A binder for this TraB family protein from the Asgard group had to cover a chemically mixed site: helices rich in leucine and methionine, charged side chains scattered among them, and a strand whose backbone offered hydrogen bonds.

Target sequence: MAAESDRIVFVSVIHTDVESVEEARRVVKEIRPDVVAVELDHDRYNQLMNPPDEGDIVQTGSGDMAQDLMQQLAILEKSLSEITGSDVGDEMIAAIEEGRAVGAKIALVDRPMMATVHAMMQVSVDEIYKLTEMLPDATKDIKGGGASDLLAMLKEDRAVNDLMEQFRSEFPGLANVLIEQRDQYVANALHFILNDVKGRIVAVLGAGHIQGVKAALKQLLQ

The 63-residue minibinder met this site with three helices and two strands.

Starting sequence: MTVEDLSPSQLFAVLMQVLGVDAEATARALALSPEEFRRRLREGGEDAVFQRDPSGIYQWRRR

Predicted starting complex, target first:
Amino acid sequence: MAAESDRIVFVSVIHTDVESVEEARRVVKEIRPDVVAVELDHDRYNQLMNPPDEGDIVQTGSGDMAQDLMQQLAILEKSLSEITGSDVGDEMIAAIEEGRAVGAKIALVDRPMMATVHAMMQVSVDEIYKLTEMLPDATKDIKGGGASDLLAMLKEDRAVNDLMEQFRSEFPGLANVLIEQRDQYVANALHFILNDVKGRIVAVLGAGHIQGVKAALKQLLQ
Amino acid sequence: MTVEDLSPSQLFAVLMQVLGVDAEATARALALSPEEFRRRLREGGEDAVFQRDPSGIYQWRRR
Repeated sequence: MAAESDRIVFVSVIHTDVESVEEARRVVKEIRPDVVAVELDHDRYNQLMNPPDEGDIVQTGSGDMAQDLMQQLAILEKSLSEITGSDVGDEMIAAIEEGRAVGAKIALVDRPMMATVHAMMQVSVDEIYKLTEMLPDATKDIKGGGASDLLAMLKEDRAVNDLMEQFRSEFPGLANVLIEQRDQYVANALHFILNDVKGRIVAVLGAGHIQGVKAALKQLLQ
Repeated sequence: MTVEDLSPSQLFAVLMQVLGVDAEATARALALSPEEFRRRLREGGEDAVFQRDPSGIYQWRRR
């Protein structure tokens, strides 16, 4: 039971962080795993490999709350990546490229993106409205400076766990969807891979998922 | 600086960096027509199975 989970080497990343890109590449090169598992789904992977053209992309006042929310999240994340200098997904692509170079199989272990969005639409409208009201201010805060201090904080001990606990207390429904449900999907995927291959696995996951995935996987292996 | 020092806006900004809701890929998916987006959203409610697909890649696929 414990020996099975020891075959997985976890790489904790902060998205848009150049150091995370370098760490993911280094670990895959050193371990030479049977499988490189990354925090992507089918749609996300496709879009990174085949970016869509800009034509016919006009979304003005869609009236769809899920579309509008995801657009605001995109603006926030883009603002952060401009300051850090690393695009979202660079760490996952680096792991995939290195994995292919050493002959590893690739696993896209994240919950399908639209399944996550579908689950978010089941969350209390109070949480969704609270979130949508906050996002423009969050974007302004990032553009106003201090983003490098925020990223440095995330690399401190306990910071990610404290962040997750505060998120759970303020947005329990969203936290269940974005943390617990996704962690269960990833753990189920890793459990499948452990039963399908005999060698080691490198799993590249956002820092907020490492503890929950390990806990969920432990339960699956009991 | 500690997590308690964060404003609510700052809290949410850093959450996206550790949870991996990829806003760029999501924004590209949201470039879909409203009809196609709603179709994809309904499909998101369907069951998925993790398996090695014909391409050799392990991933979640709709049944």

All structures and outcomes here were computed predictions, not measurements. Each design was compared with the template, the best variant up to that point.

The first design combined Q17R and V18A in helix 1. Binder Q17 had hydrogen-bonded to target H15 and T16, while V18 lay against target L154, L163, A207 and G208. The pair was predicted to be neutral and was not kept. R17 lost the hydrogen bonds but reached target L151 and L154, and A18 only grazed target M164 and G208. The long arginine may have made up for the smaller alanine.

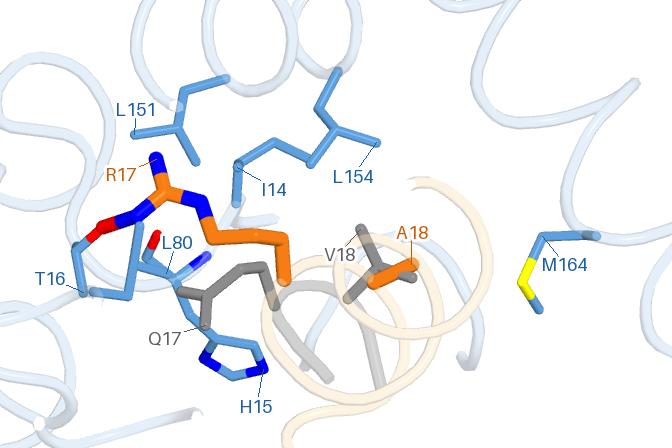
Q17R and V18A near target H15, T16, L80 and L154, with old side chains in gray, new ones in orange and target residues in blue. Here and below, any dashes link polar atoms that lie close in one sampled model; the description keeps to bonds found in a majority of the models.

L15F enlarged a helix 1 leucine that had touched target L163 and F167. This design was predicted to bind far better and became the template. The ring lay among target L131, F167 and L178, and binder A27 and A29 in helix 2 gained contacts. The benefit could have come from the ring's reach or from a wider adjustment of the pose.

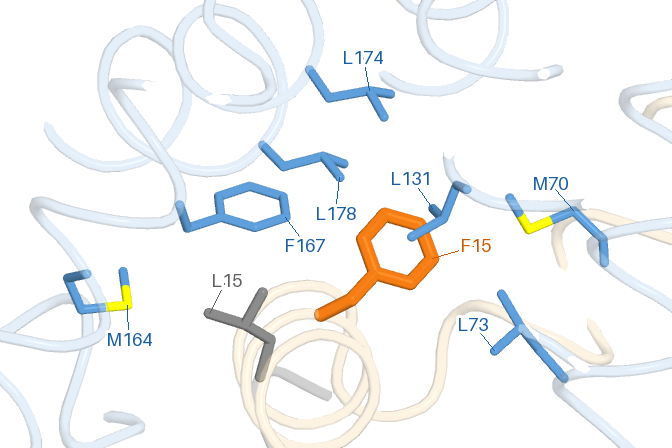
L15F among target L131, F167, L174 and L178.

In helix 3, L41I altered a residue resting against target M114 and H118. The mutation was predicted to diminish binding and was dropped. Isoleucine kept both partners, so the local contacts did not explain the result, although binder R61 lost a hydrogen bond to target H42.

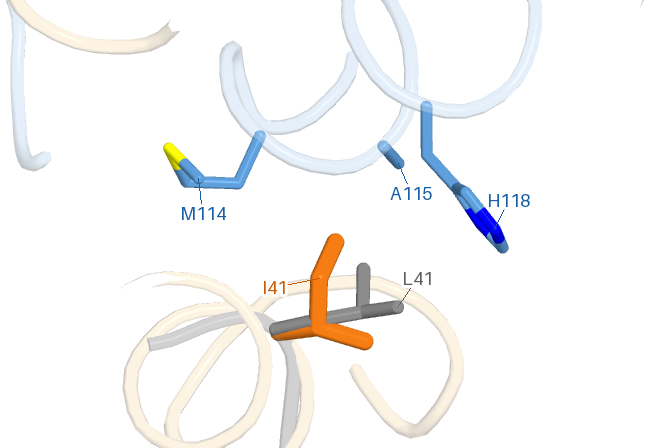
L41I beside target M114, A115 and H118.

W60R replaced a strand 2 tryptophan that had hydrogen-bonded to the backbone of target V109 and touched P112, Y185, N188 and A189. It was predicted to be harmless, and the template stayed unchanged. Arginine retained only target P112 and Y185, suggesting that the indole's other interactions were dispensable.

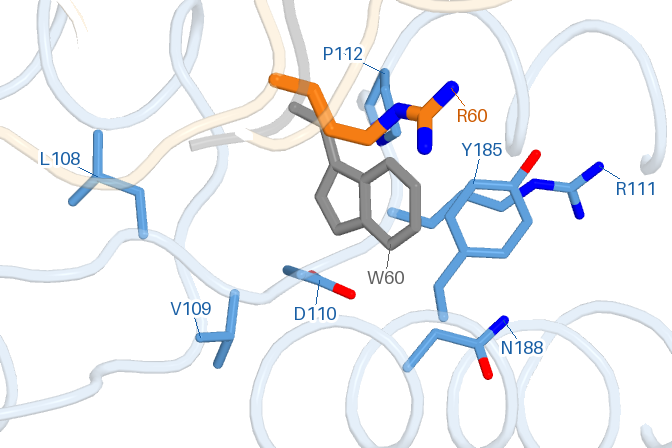
W60R with target V109, P112, Y185 and N188.

On strand 1, F50H changed a ring nestled among target V109, A189, F192 and I193. The design was predicted to bind worse and was set aside. Histidine lost target I193 while keeping the others. A smaller, more polar ring probably suited this hydrophobic patch less well.

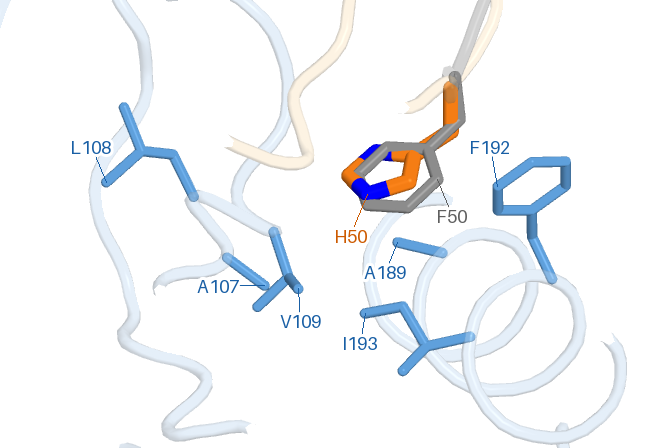
F50H against target V109, A189, F192 and I193.

S9A and F15S came together in helix 1, where S9 had touched target A138 and F15 had met target L131, F167 and L178. The pair was predicted to boost binding, and both mutations entered the template. A9 now contacted target M134, S15 kept only target F167, and binder V3 and L11 regained contacts along target D162 to Q166. A large ring at position 15 was therefore not required in this setting. The helix may have settled differently, but neither mutation could be credited alone.

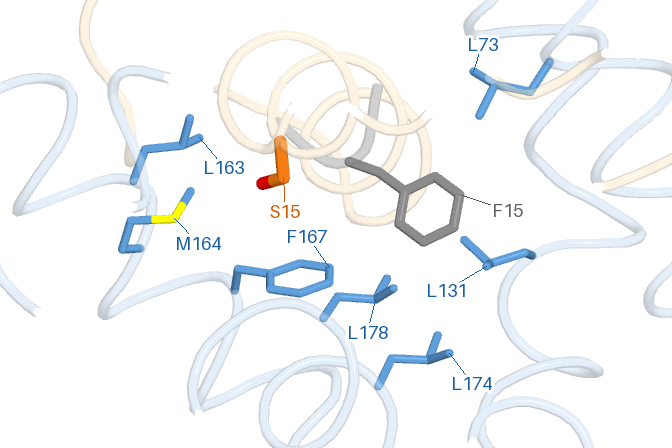
F15S near target L131, F167 and L178.

I57E put a charge on strand 2, where isoleucine had leaned on target L108. Predicted binding was about the same, and the mutation was not retained. Glutamate formed a salt bridge with target R100 and touched I106, while binder R52 paired with target D196. The cost of taking these charges out of water may have cancelled their attraction.

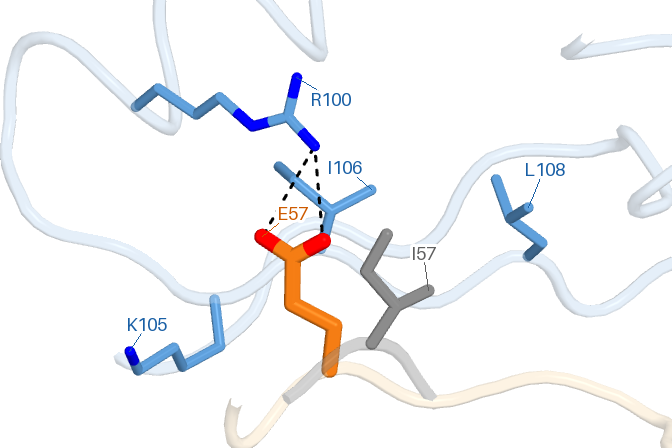
I57E with target R100, K105, I106 and L108.

Binder L11 lay along target L163, Q166, F167 and E170 before the L11M mutation in helix 1. The change was predicted to be neutral and was left out. Methionine preserved those contacts and added target F171, so the two hydrophobic side chains apparently did much the same job.

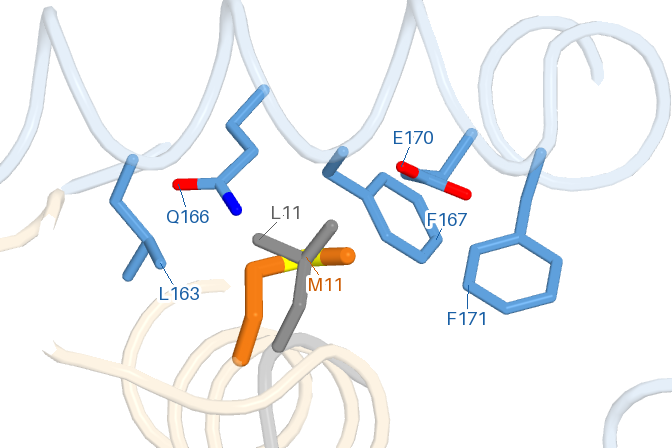
L11M alongside target L163, Q166, F167, E170 and F171.

L30I reshaped a helix 2 side chain in contact with target A66, Q67, M70, V117 and M121. It was predicted to be harmless, though the template kept leucine. Isoleucine reached only target A66 and Q67, which suggested that the other contacts contributed little.

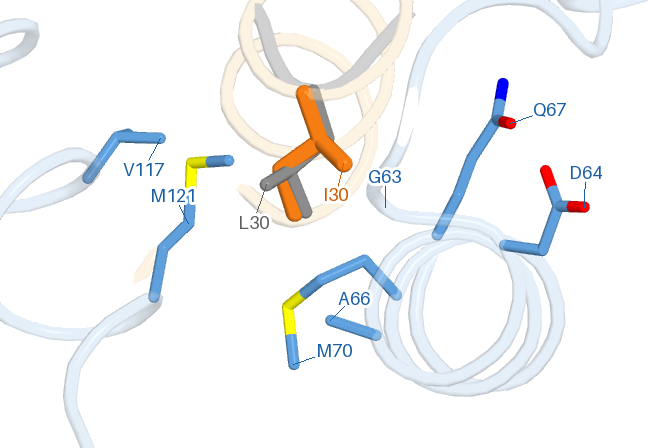
L30I near target A66, Q67, M70, V117 and M121.

S15R returned to position 15, where serine touched only target F167. This design was predicted to bind far worse and was discarded. Arginine met target M164 and F167 and made a salt bridge with E170, while the contacts of binder V3, A9 and L11 shifted. Leucine, phenylalanine and serine were all uncharged, so a likely cause was a bulky charge in largely hydrophobic surroundings, at a cost the salt bridge did not repay.

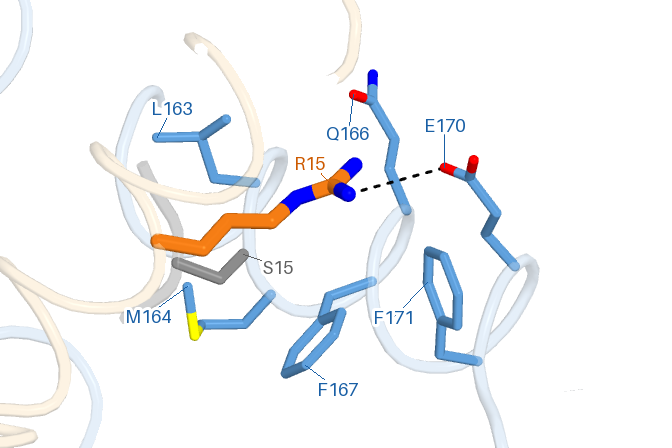
S15R with target M164, F167 and E170.

W60Y exchanged one aromatic residue for another on strand 2, where tryptophan had hydrogen-bonded to the backbone of target V109 and lain against P112, Y185, N188 and A189. The mutation was predicted to leave binding about the same and was not carried forward. Tyrosine touched target D110, P112 and Y185 and hydrogen-bonded to N188 and the backbone of Y185. All three residues tried here reached target P112 and Y185, which may have been enough.

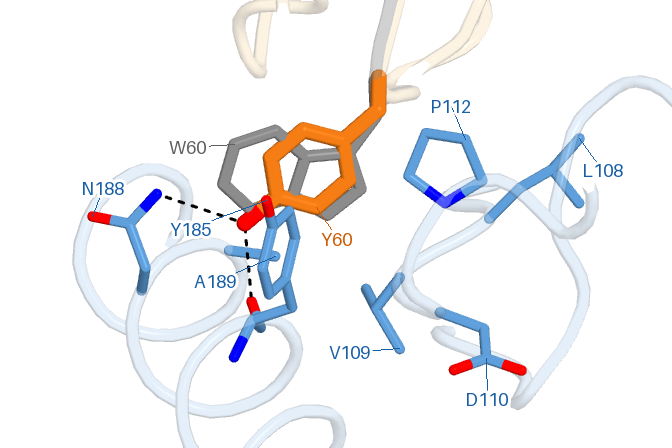
W60Y with target V109, D110, P112, Y185 and N188.

Another design paired A13V in helix 1 with A27V in helix 2. A13 had just brushed target L73 and L76, and A27 had sat against target M70 and Q71. Together the mutations were predicted to be neutral, and neither was kept. V13 contacted target L76 and I142, while V27 had the same partners as before. There seemed to be room for the added bulk but little reward for it.

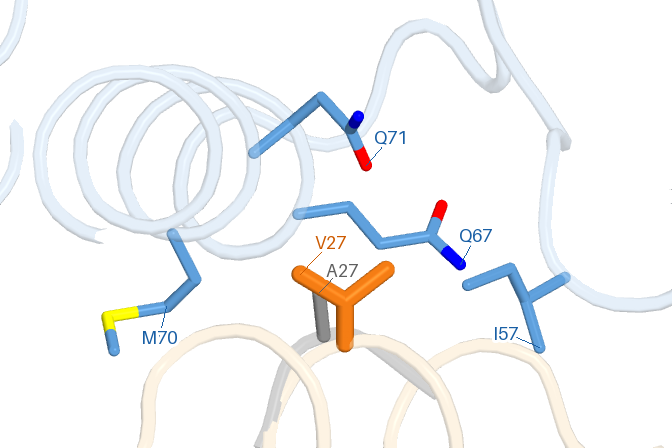
A27V beside target Q67, M70 and Q71.

A23P fell at the start of helix 2, where alanine had touched target L73 and A74 and made a backbone hydrogen bond to E77. The mutation was predicted to be deleterious and was dropped. Proline still touched target E77 but lost the bond and the other contacts. Its lack of a backbone NH to donate was the probable reason.

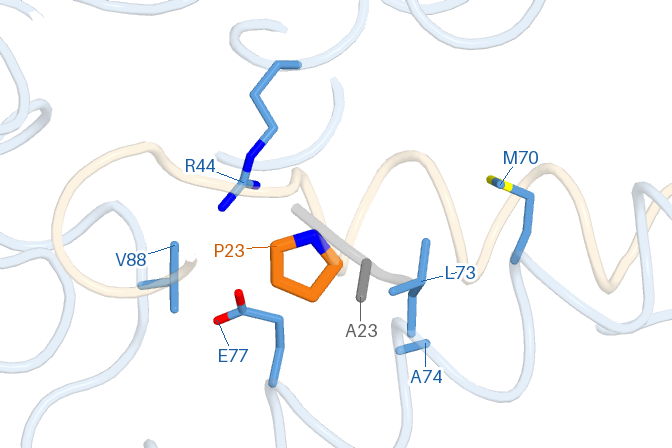
A23P near target L73, A74 and E77.

In the loop after helix 2, L32R replaced a leucine resting on target M114. It was predicted to be harmful, so leucine stayed. Arginine found no stable partner, and several helix 1 contacts rearranged. The charged side chain probably preferred solvent, giving up a useful hydrophobic contact.

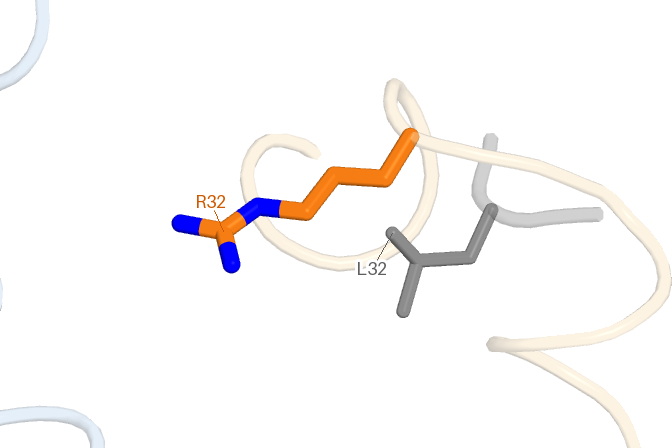
L32R, with the old binder overlaid on the new pose and no target residue close enough to draw.

Y58N shortened a strand 2 residue that had touched target K105, A107, F192 and I193, hydrogen-bonded to D196, and paired with the backbone of I106 and L108. The design was predicted to bind worse and was not adopted. Asparagine preserved only the backbone bonds. Strand pairing alone apparently could not replace what the ring and its hydroxyl supplied.

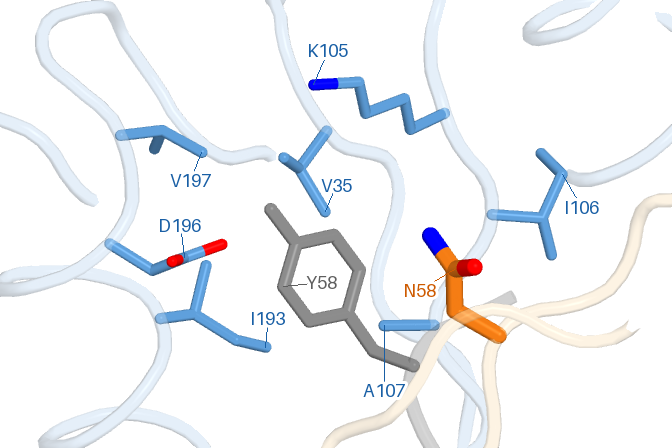
Y58N near target K105, I106, A107, I193 and D196.

A9L and V18M enlarged two residues in helix 1. Binder A9 had touched target M134, while V18 had sat among target I14, L154, L163, M164 and G208, with backbone hydrogen bonds to A207 and G208. The pair was predicted to diminish binding greatly, and neither mutation was kept. L9 added target A138, and M18 kept the backbone bonds and reached target V160 but no longer rested against G208. Binder F12 and M16 lost target L69 and L73, respectively. The extra bulk may have displaced the helix, though either mutation or both could have been responsible.

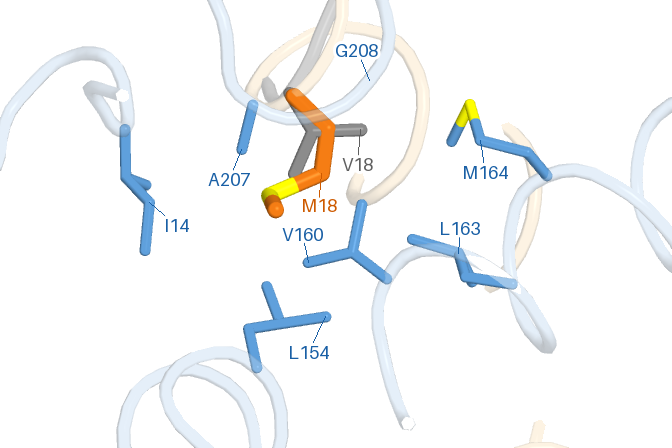
V18M among target I14, L154, V160, L163, M164 and G208.

At the end of helix 1, L19N changed a leucine surrounded by target M164, F167, I179, G208 and H209, with its backbone hydrogen-bonded to R182 and H209. This design was predicted to bind worse, leaving the template as it was. Asparagine held on to the backbone bonds, but of the packing partners only target M164 and I179 remained. A polar amide was probably a poor match for this mostly hydrophobic pocket.

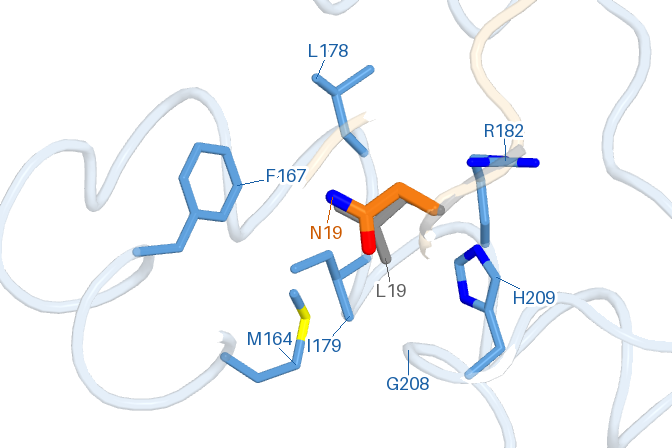
L19N with target M164, F167, I179, R182 and H209.

The best design overall was the template produced by L15F followed by S9A and F15S. It differed from the start only by S9A and L15S and was predicted to bind far better, with a confidently modelled interface.

Final sequence: MTVEDLSPAQLFAVSMQVLGVDAEATARALALSPEEFRRRLREGGEDAVFQRDPSGIYQWRRR

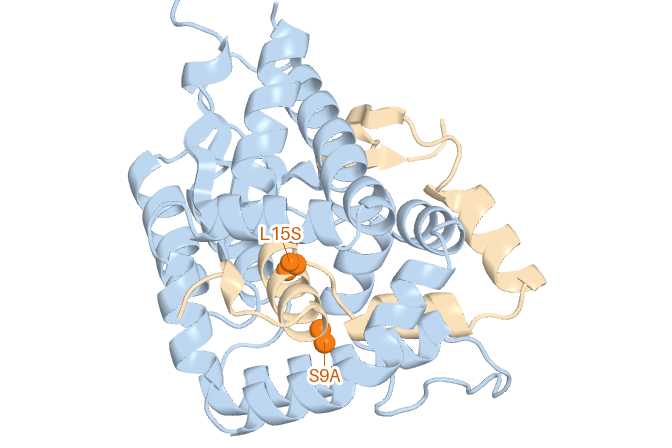
The whole final complex, with the target in pale blue, the binder in pale orange and the side chains of S9A and L15S as orange spheres.

The predictions favored a binder that covered several hydrophobic patches on this target. In helix 1, that meant leucine at position 19 against target M164, F167 and I179, and an uncharged residue at 15 beside target F167. Phenylalanine did far better than leucine there, and serine combined with alanine at 9 did better still, with valine retained at 18. Leucines at binder positions 32 and 41 were preferred against target M114. On the strands, the predictions favored the aromatic rings of binder F50 and Y58 over target F192 and I193, with Y58 also hydrogen-bonding to target D196. Binder position 23 appeared to need a backbone NH free to bond to target E77.

Binder positions 11, 30, 57 and 60 tolerated the mutations tried, as did the pairs 13 with 27 and 17 with 18, but none of these improved predicted binding. The changes to avoid, by these predictions, were arginine at 15 or 32, more polar replacements at 19, 50 or 58, proline at 23, isoleucine at 41, and enlarging 9 and 18 together. Neither mutation that formed a new salt bridge was predicted to be helpful.